Q: At one edge of this site sits the serine of the DSL motif, where acyl carrier proteins normally hold their phosphopantetheine arm. The target is an acyl carrier protein from Coriobacteriaceae, and the binder is a nanobody.

Target sequence: MERTEMLEKVAEVAADVLGINQDDITEATTFDDLDADSLDRLQLVTAFEDEFDIEIPEDRLLAISSVGDALDAIEAAQEA

Starting nanobody: EVQLVESGGGLVQAGGSLRLSCVASGISLKNGFLAWYRQPPGNERDWVATIYRSIELYADSVKGRFTVSRDNAKNTLYLQMNSLEPEDTATYYCWDRKHNIWGQGTLVTVSS

A model of the two together, with the target as the first chain:
Amino acid sequence: MERTEMLEKVAEVAADVLGINQDDITEATTFDDLDADSLDRLQLVTAFEDEFDIEIPEDRLLAISSVGDALDAIEAAQEA
Amino acid sequence: EVQLVESGGGLVQAGGSLRLSCVASGISLKNGFLAWYRQPPGNERDWVATIYRSIELYADSVKGRFTVSRDNAKNTLYLQMNSLEPEDTATYYCWDRKHNIWGQGTLVTVSS
């Protein structure tokens, strides 16, 4: 999957989970920018795992703090 | 048939402890995204704690006093509640995110 297409899907999932508009979400967007608390972030990552049918290693899952981090983690999990 | 059943609630004095159980049937709780919520009398349901794999999250109001855990062999989610306060009085519910199912609730009353 191309990274641009992956970004579109990640933005859509984030918008659904957080109840926000997906139009302004970029790779540089942080979860702090989105006012996502710890529970929100865990729900986001589990929603990404469901969307892409992957399992992100727990230590990497805890390190995700931005959309770009999420894309990196998804790419790494798809290669495994 | 998929079902979650909470138990372990009751009347306890402030400073006391209780352990709640949530037994699942028809589904496995292994590796699941599981949560405890509570509904104080006359109020909305509030998040209490979540467990996903080995990650545990707690609401600020219960951090350091409550511990969530899972026993895969018994297919059971637990909530250990210590140093209970009257403000912890509520009906406690377990929730499984994957199947979006709730238990029936178990009442905890903390007297002063």

How do they meet?

A: That serine is the target's S38. It lies on a helix with L39, L42 and T46, followed by the acidic E49 and D50, with E55, E58, L61 and L62 nearby. The nanobody meets this surface mostly through CDR2, along with F33 of CDR1, framework W47 and R97 of CDR3, numbered sequentially rather than by an antibody scheme. Every structure here, and every rise, fall or lack of change in binding, is a computational estimate rather than a measurement.

Q: The starting nanobody is the first parent sequence. What does R53Y, in CDR2, do?

A: Computed binding goes down. The binder's R53 forms a salt bridge with the target's E49, lies against E55 and hydrogen bonds to the backbone of I56. Tyrosine keeps only a hydrogen bond to E55. The binder's Y52 picks up the target's L61, but that apparently cannot make up for losing a positive charge among acidic residues.

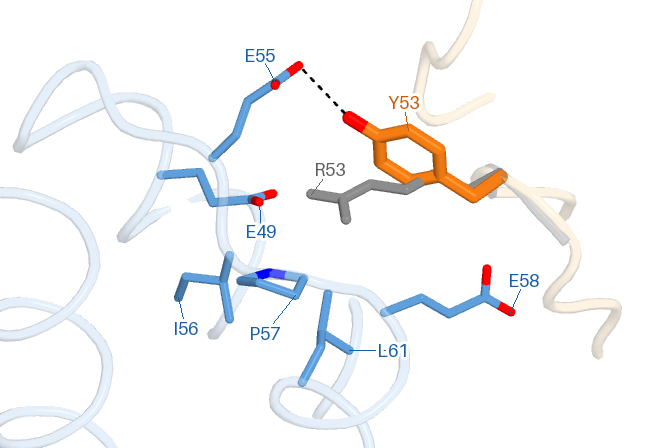
R53Y is shown near the target's E49, E55 and I56, with the old side chain gray, the new one orange and target residues blue. Dashes in these pictures mark polar contacts in a single prediction; the text goes by what most predictions agree on, which may be fewer bonds.

Q: And R53S at the same position?

A: This time computed binding goes down sharply. Serine hydrogen bonds to the target's E58, but all of the arginine's contacts disappear. It is probably too short to span the distance to E49 and the I56 backbone.

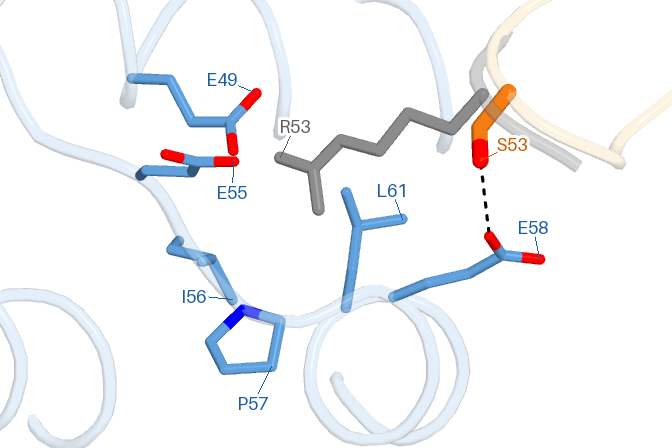
R53S is shown with the target's E49, E55, I56 and E58.

Q: What about the neighboring CDR2 mutation Y52I?

A: Computed binding goes down. Isoleucine still rests against the target's L42 and T46, but it has no hydroxyl to keep tyrosine's hydrogen bond to E49. The binder's R53 also shifts from E55 toward E58 and L61. Tyrosine seems suited to this spot because it serves both a nonpolar surface and the acid beside it.

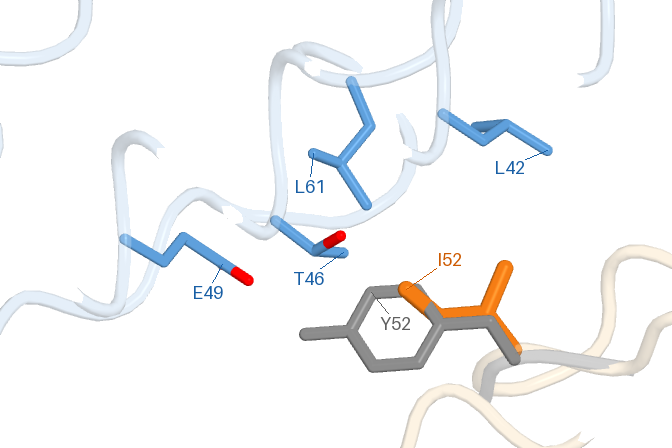
Y52I is shown with the target's L42, T46, E49 and L61.

Q: How does L57E, further along CDR2, fare?

A: It sends computed binding down. The binder's L57 covers the target's S38, L39 and L42. Glutamate touches and hydrogen bonds to S38 but leaves both leucines. The likely cost is lost hydrophobic contact, and a negative charge may be unwelcome on so acidic a target.

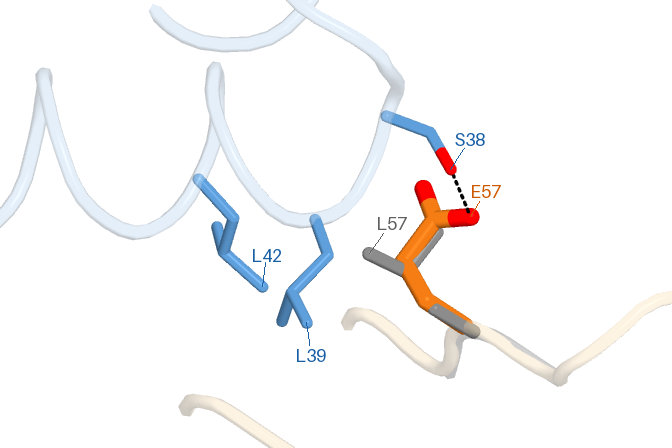
L57E is shown with the target's S38, L39 and L42.

Q: And L57I?

A: Computed binding goes up, and this becomes the parent sequence. Isoleucine touches the same target residues as leucine, S38, L39 and L42, so the contacts alone do not explain the gain. Its branch nearer the backbone may fit the patch more snugly.

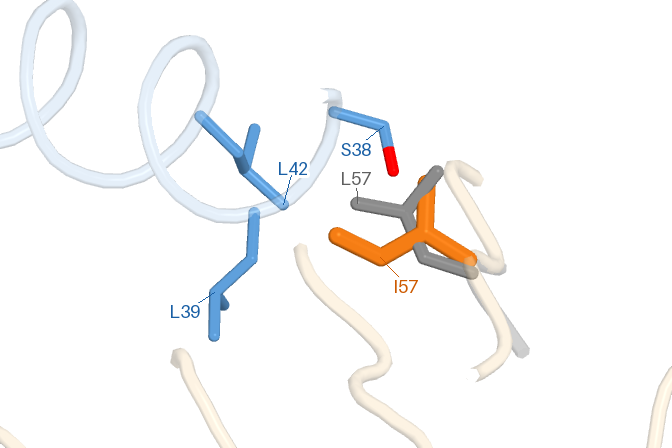
L57I is shown with the target's S38, L39 and L42.

Q: The next trial is R97L, in CDR3. What happens?

A: Computed binding goes down a long way. The binder's R97 lies along the target's T46 and forms a salt bridge with D50. Leucine loses both and only grazes Q43. A new contact between the binder's T50 and the target's L39 does not rescue it, which suggests that the charge pair is an important anchor.

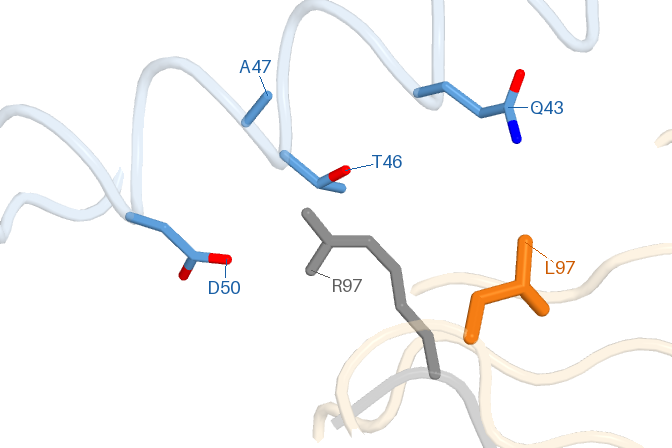
R97L is shown with the target's Q43, T46 and D50.

Q: What comes of R53K+S54G+I55F+R97T?

A: Computed binding goes down steeply, and the complex has no reliably predicted arrangement. In the parent sequence, R53 pairs with the target's E49 and by now E55 too, while R97 pairs with D50. The binder's S54 hydrogen bonds to the target's E58, and its I55 touches L42, E58 and L62. With all of these changed together, no single mutation can be blamed, and lysine gets no fair test.

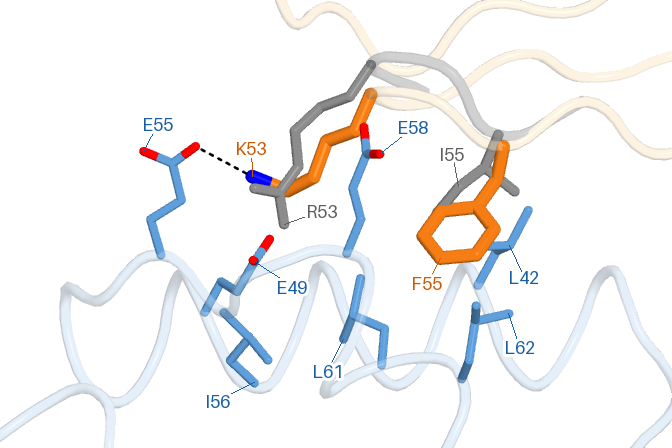
R53K and I55F are shown with the target's L42, E49, E55, E58 and L62.

Q: And R53H+S54Y+I55F+I57F, all within CDR2?

A: Here computed binding goes down heavily, and the placement of the nanobody is too uncertain to read contacts from. The mutations remove the arginine that meets the target's E49 and E55, and put rings where smaller side chains meet E58 and the leucines. Lost charge and crowding are both plausible causes, but this trial cannot separate them.

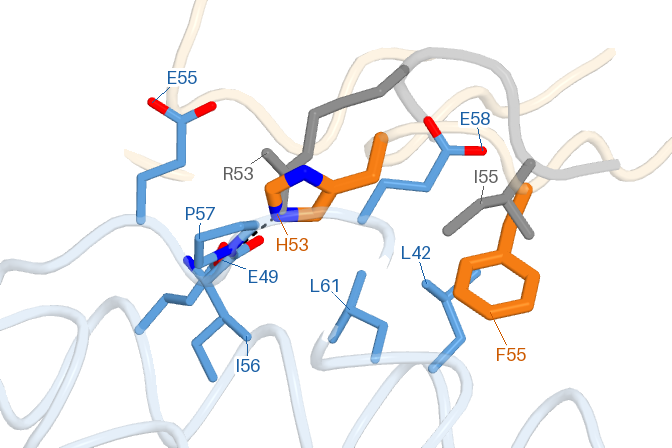
R53H and I55F are shown with the target's L42, E49, E55, E58 and L61.

Q: What does T50A, at the start of CDR2, do?

A: Computed binding goes up, so T50A joins L57I in the parent sequence. Threonine and alanine both only brush the target's L39 and L42. Elsewhere, the binder's R97 gains a hydrogen bond to the target's T46, while its I55 loses touch with L42. The smaller residue may let the interface settle differently, though the direct contacts offer no explanation.

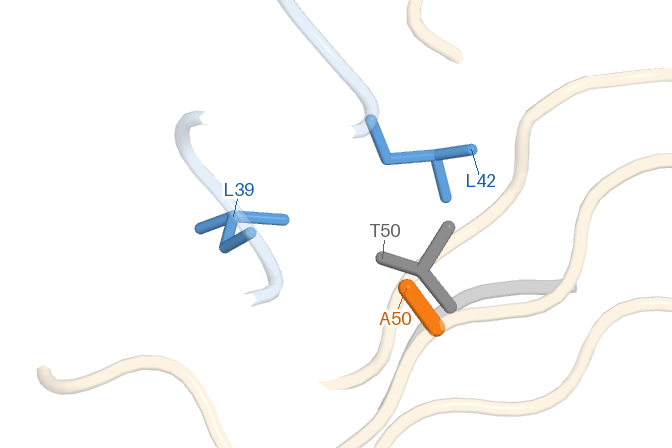
T50A is shown with the target's L39 and L42.

Q: How does R53N compare with that parent sequence?

A: Computed binding goes down by a wide margin. Asparagine only skims the target's E58, and the salt bridges to E49 and E55 vanish along with the hydrogen bond to the I56 backbone. Polarity seems insufficient without arginine's length and charge.

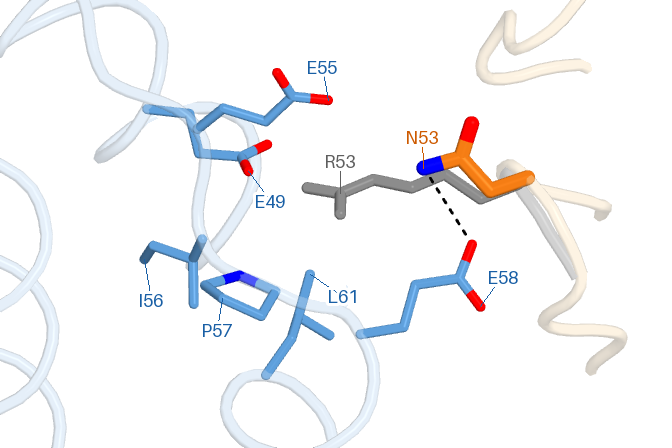
R53N is shown with the target's E49, E55, I56 and E58.

Q: What about S28T, in CDR1?

A: Computed binding holds roughly steady. Neither serine nor threonine makes lasting contact with the target, so the extra methyl group has little to act on. The parent sequence stays as it is.

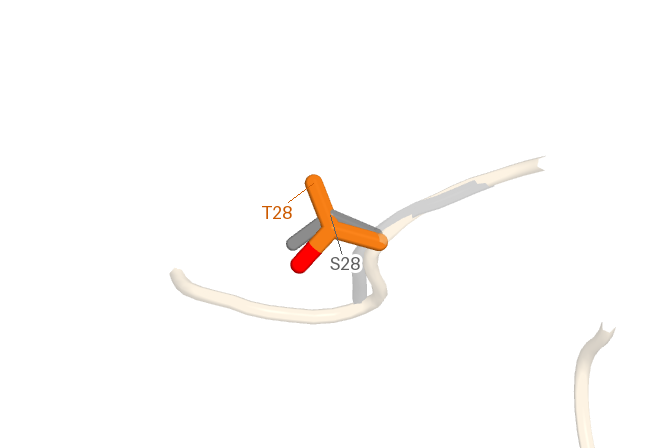
S28T is shown with no target residue near enough to be drawn.

Q: And S28T+L29I+S54N+E56I, spread over CDR1 and CDR2?

A: Computed binding goes up, and all four mutations enter the parent sequence. Among them, only position 54 consistently touches the target. N54 keeps serine's backbone and side-chain hydrogen bonding to the target's E58 and also nestles against it. That may help, as may removing the binder's negative E56 near an acidic target. S28T makes little difference alone and the others are not tested singly, so the credit stays with the group.

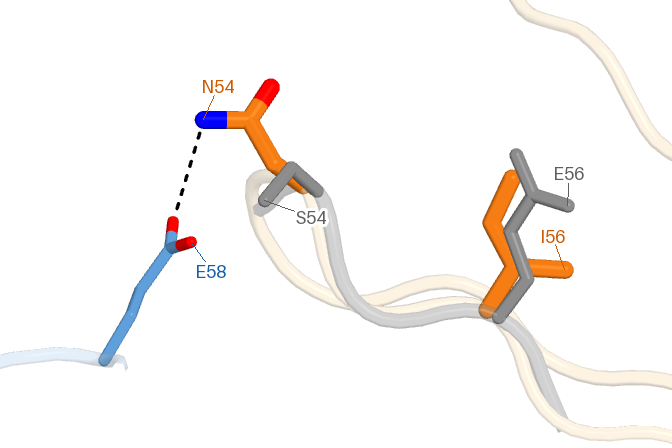
S54N and E56I are shown with the target's E58.

Q: What is the result of A50T+N54S+I55V+I57V?

A: Computed binding goes down markedly. Back at serine, the binder's position 54 keeps a hydrogen bond to the target's E58 but loses the backbone bond and the close fit. V55 trades the target's L61 for L42, V57 keeps isoleucine's partners, and the binder's F33 loses the target's L39. Shorter side chains may fill the leucine surface less well, but the trial also undoes the favorable T50A, so the cause is unresolved.

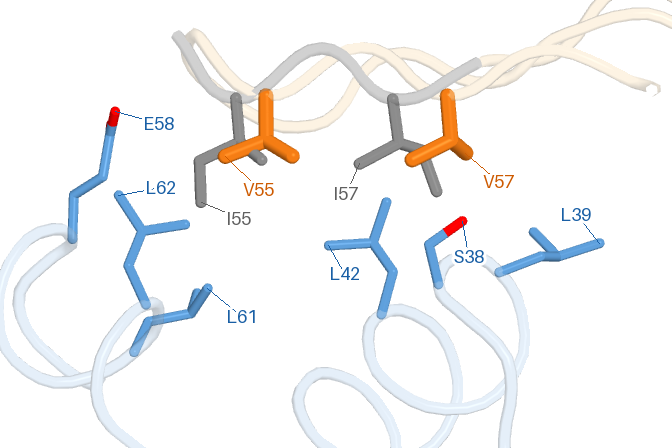
I55V and I57V are shown with the target's S38, L39, L42, E58, L61 and L62.

Q: And I55Y on its own?

A: Computed binding goes down substantially. The binder's I55 sits against the target's E58, L61 and L62. Tyrosine keeps both leucines and swaps the close fit against E58 for a hydrogen bond to its backbone. Those contacts do not account for so large a drop; the ring may be too bulky to sit comfortably here.

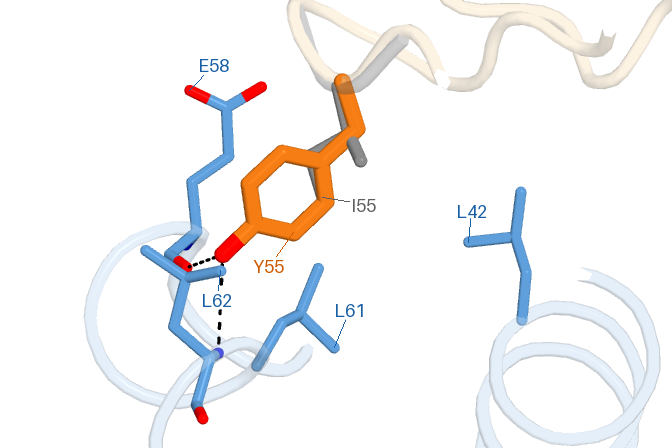
I55Y is shown with the target's E58, L61 and L62.

Q: How about A50T+I55V+I57V+N100A?

A: Again computed binding goes down a great deal. V55 touches the target's L42 and L62 but leaves E58 and L61, and both V57 and the binder's F33 lose the target's L39. Position 100, in CDR3, stays clear of the target either way. N54 is retained here, so suspicion falls on the shared A50T+I55V+I57V, without singling out any one of them.

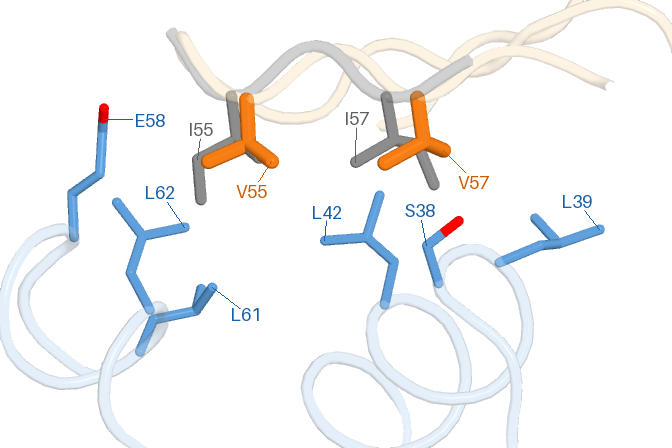
I55V and I57V are shown amid the target's L39, L42, E58, L61 and L62.

Q: What does R53G do?

A: Computed binding goes down drastically. Glycine makes no persistent contact, giving up the target's E49, E55, I56 and E58, and the binder's N54 loses a hydrogen bond to E58 as well. The arginine may therefore help hold the neighboring part of the loop in position.

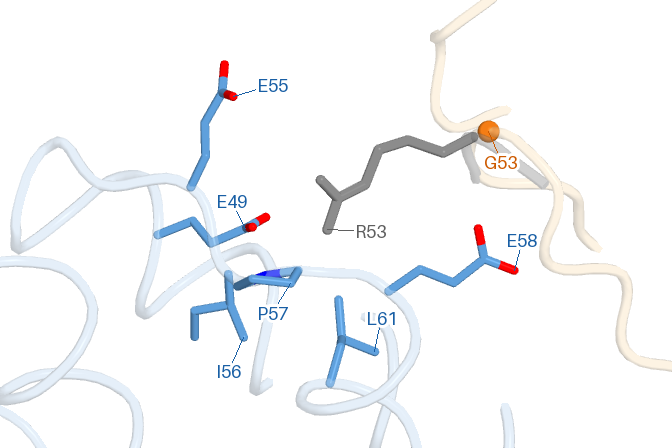
R53G is shown with the target's E49, E55, I56 and E58.

Q: And I57H?

A: With histidine, computed binding goes down strongly. It keeps the target's S38 but loses L39 and L42, as glutamate does. Both results suggest that this position needs a nonpolar side chain that reaches the leucines.

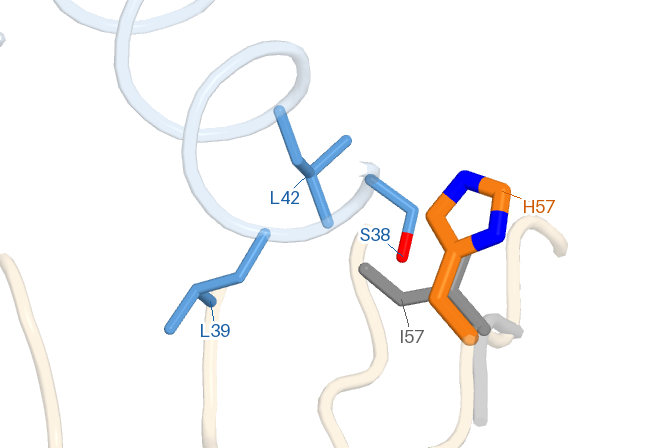
I57H is shown with the target's S38, L39 and L42.

Q: Which design is best overall?

A: It is the parent sequence carrying S28T+L29I+T50A+S54N+E56I+L57I. Its computed binding is far above that of the starting nanobody, and its interface is predicted with confidence.

Final nanobody: EVQLVESGGGLVQAGGSLRLSCVASGITIKNGFLAWYRQPPGNERDWVAAIYRNIIIYADSVKGRFTVSRDNAKNTLYLQMNSLEPEDTATYYCWDRKHNIWGQGTLVTVSS

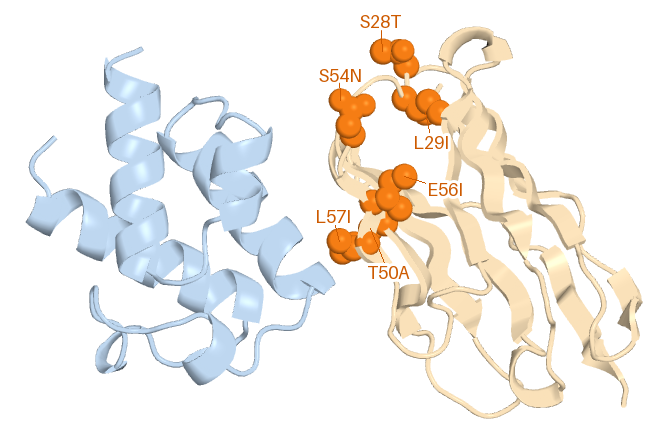
The whole final complex is shown with the target pale blue, the binder pale orange and the side chains that differ from the start as orange spheres.

Q: What does this target want from a binder?

A: The predictions favor long, positive side chains at the acidic residues and well-fitted nonpolar ones over the leucines. The binder's R53 pairs with the target's E49 and E55 and reaches the I56 backbone, while R97 pairs with D50 and hydrogen bonds to T46. Every replacement tried for either arginine lowers computed binding.

Between them, the binder's Y52 offers a ring to the target's L42, T46 and L61 and a hydroxyl to E49. Isoleucine is favored at binder position 55, against L61 and L62, and at 57, against S38, L39 and L42. A small alanine is preferred to threonine at 50, and the best design has a hydrogen-bonding asparagine at 54, facing E58. The binder's F33 and W47 complete the cover around the target's L39, though neither is varied.

The predictions argue against uncharged replacements for the arginines, polar or acidic residues at 57, tyrosine at 55, and shrinking both isoleucines while restoring threonine at 50. On this surface, a new hydrogen bond does not appear to repay a lost salt bridge or a lost hydrophobic fit.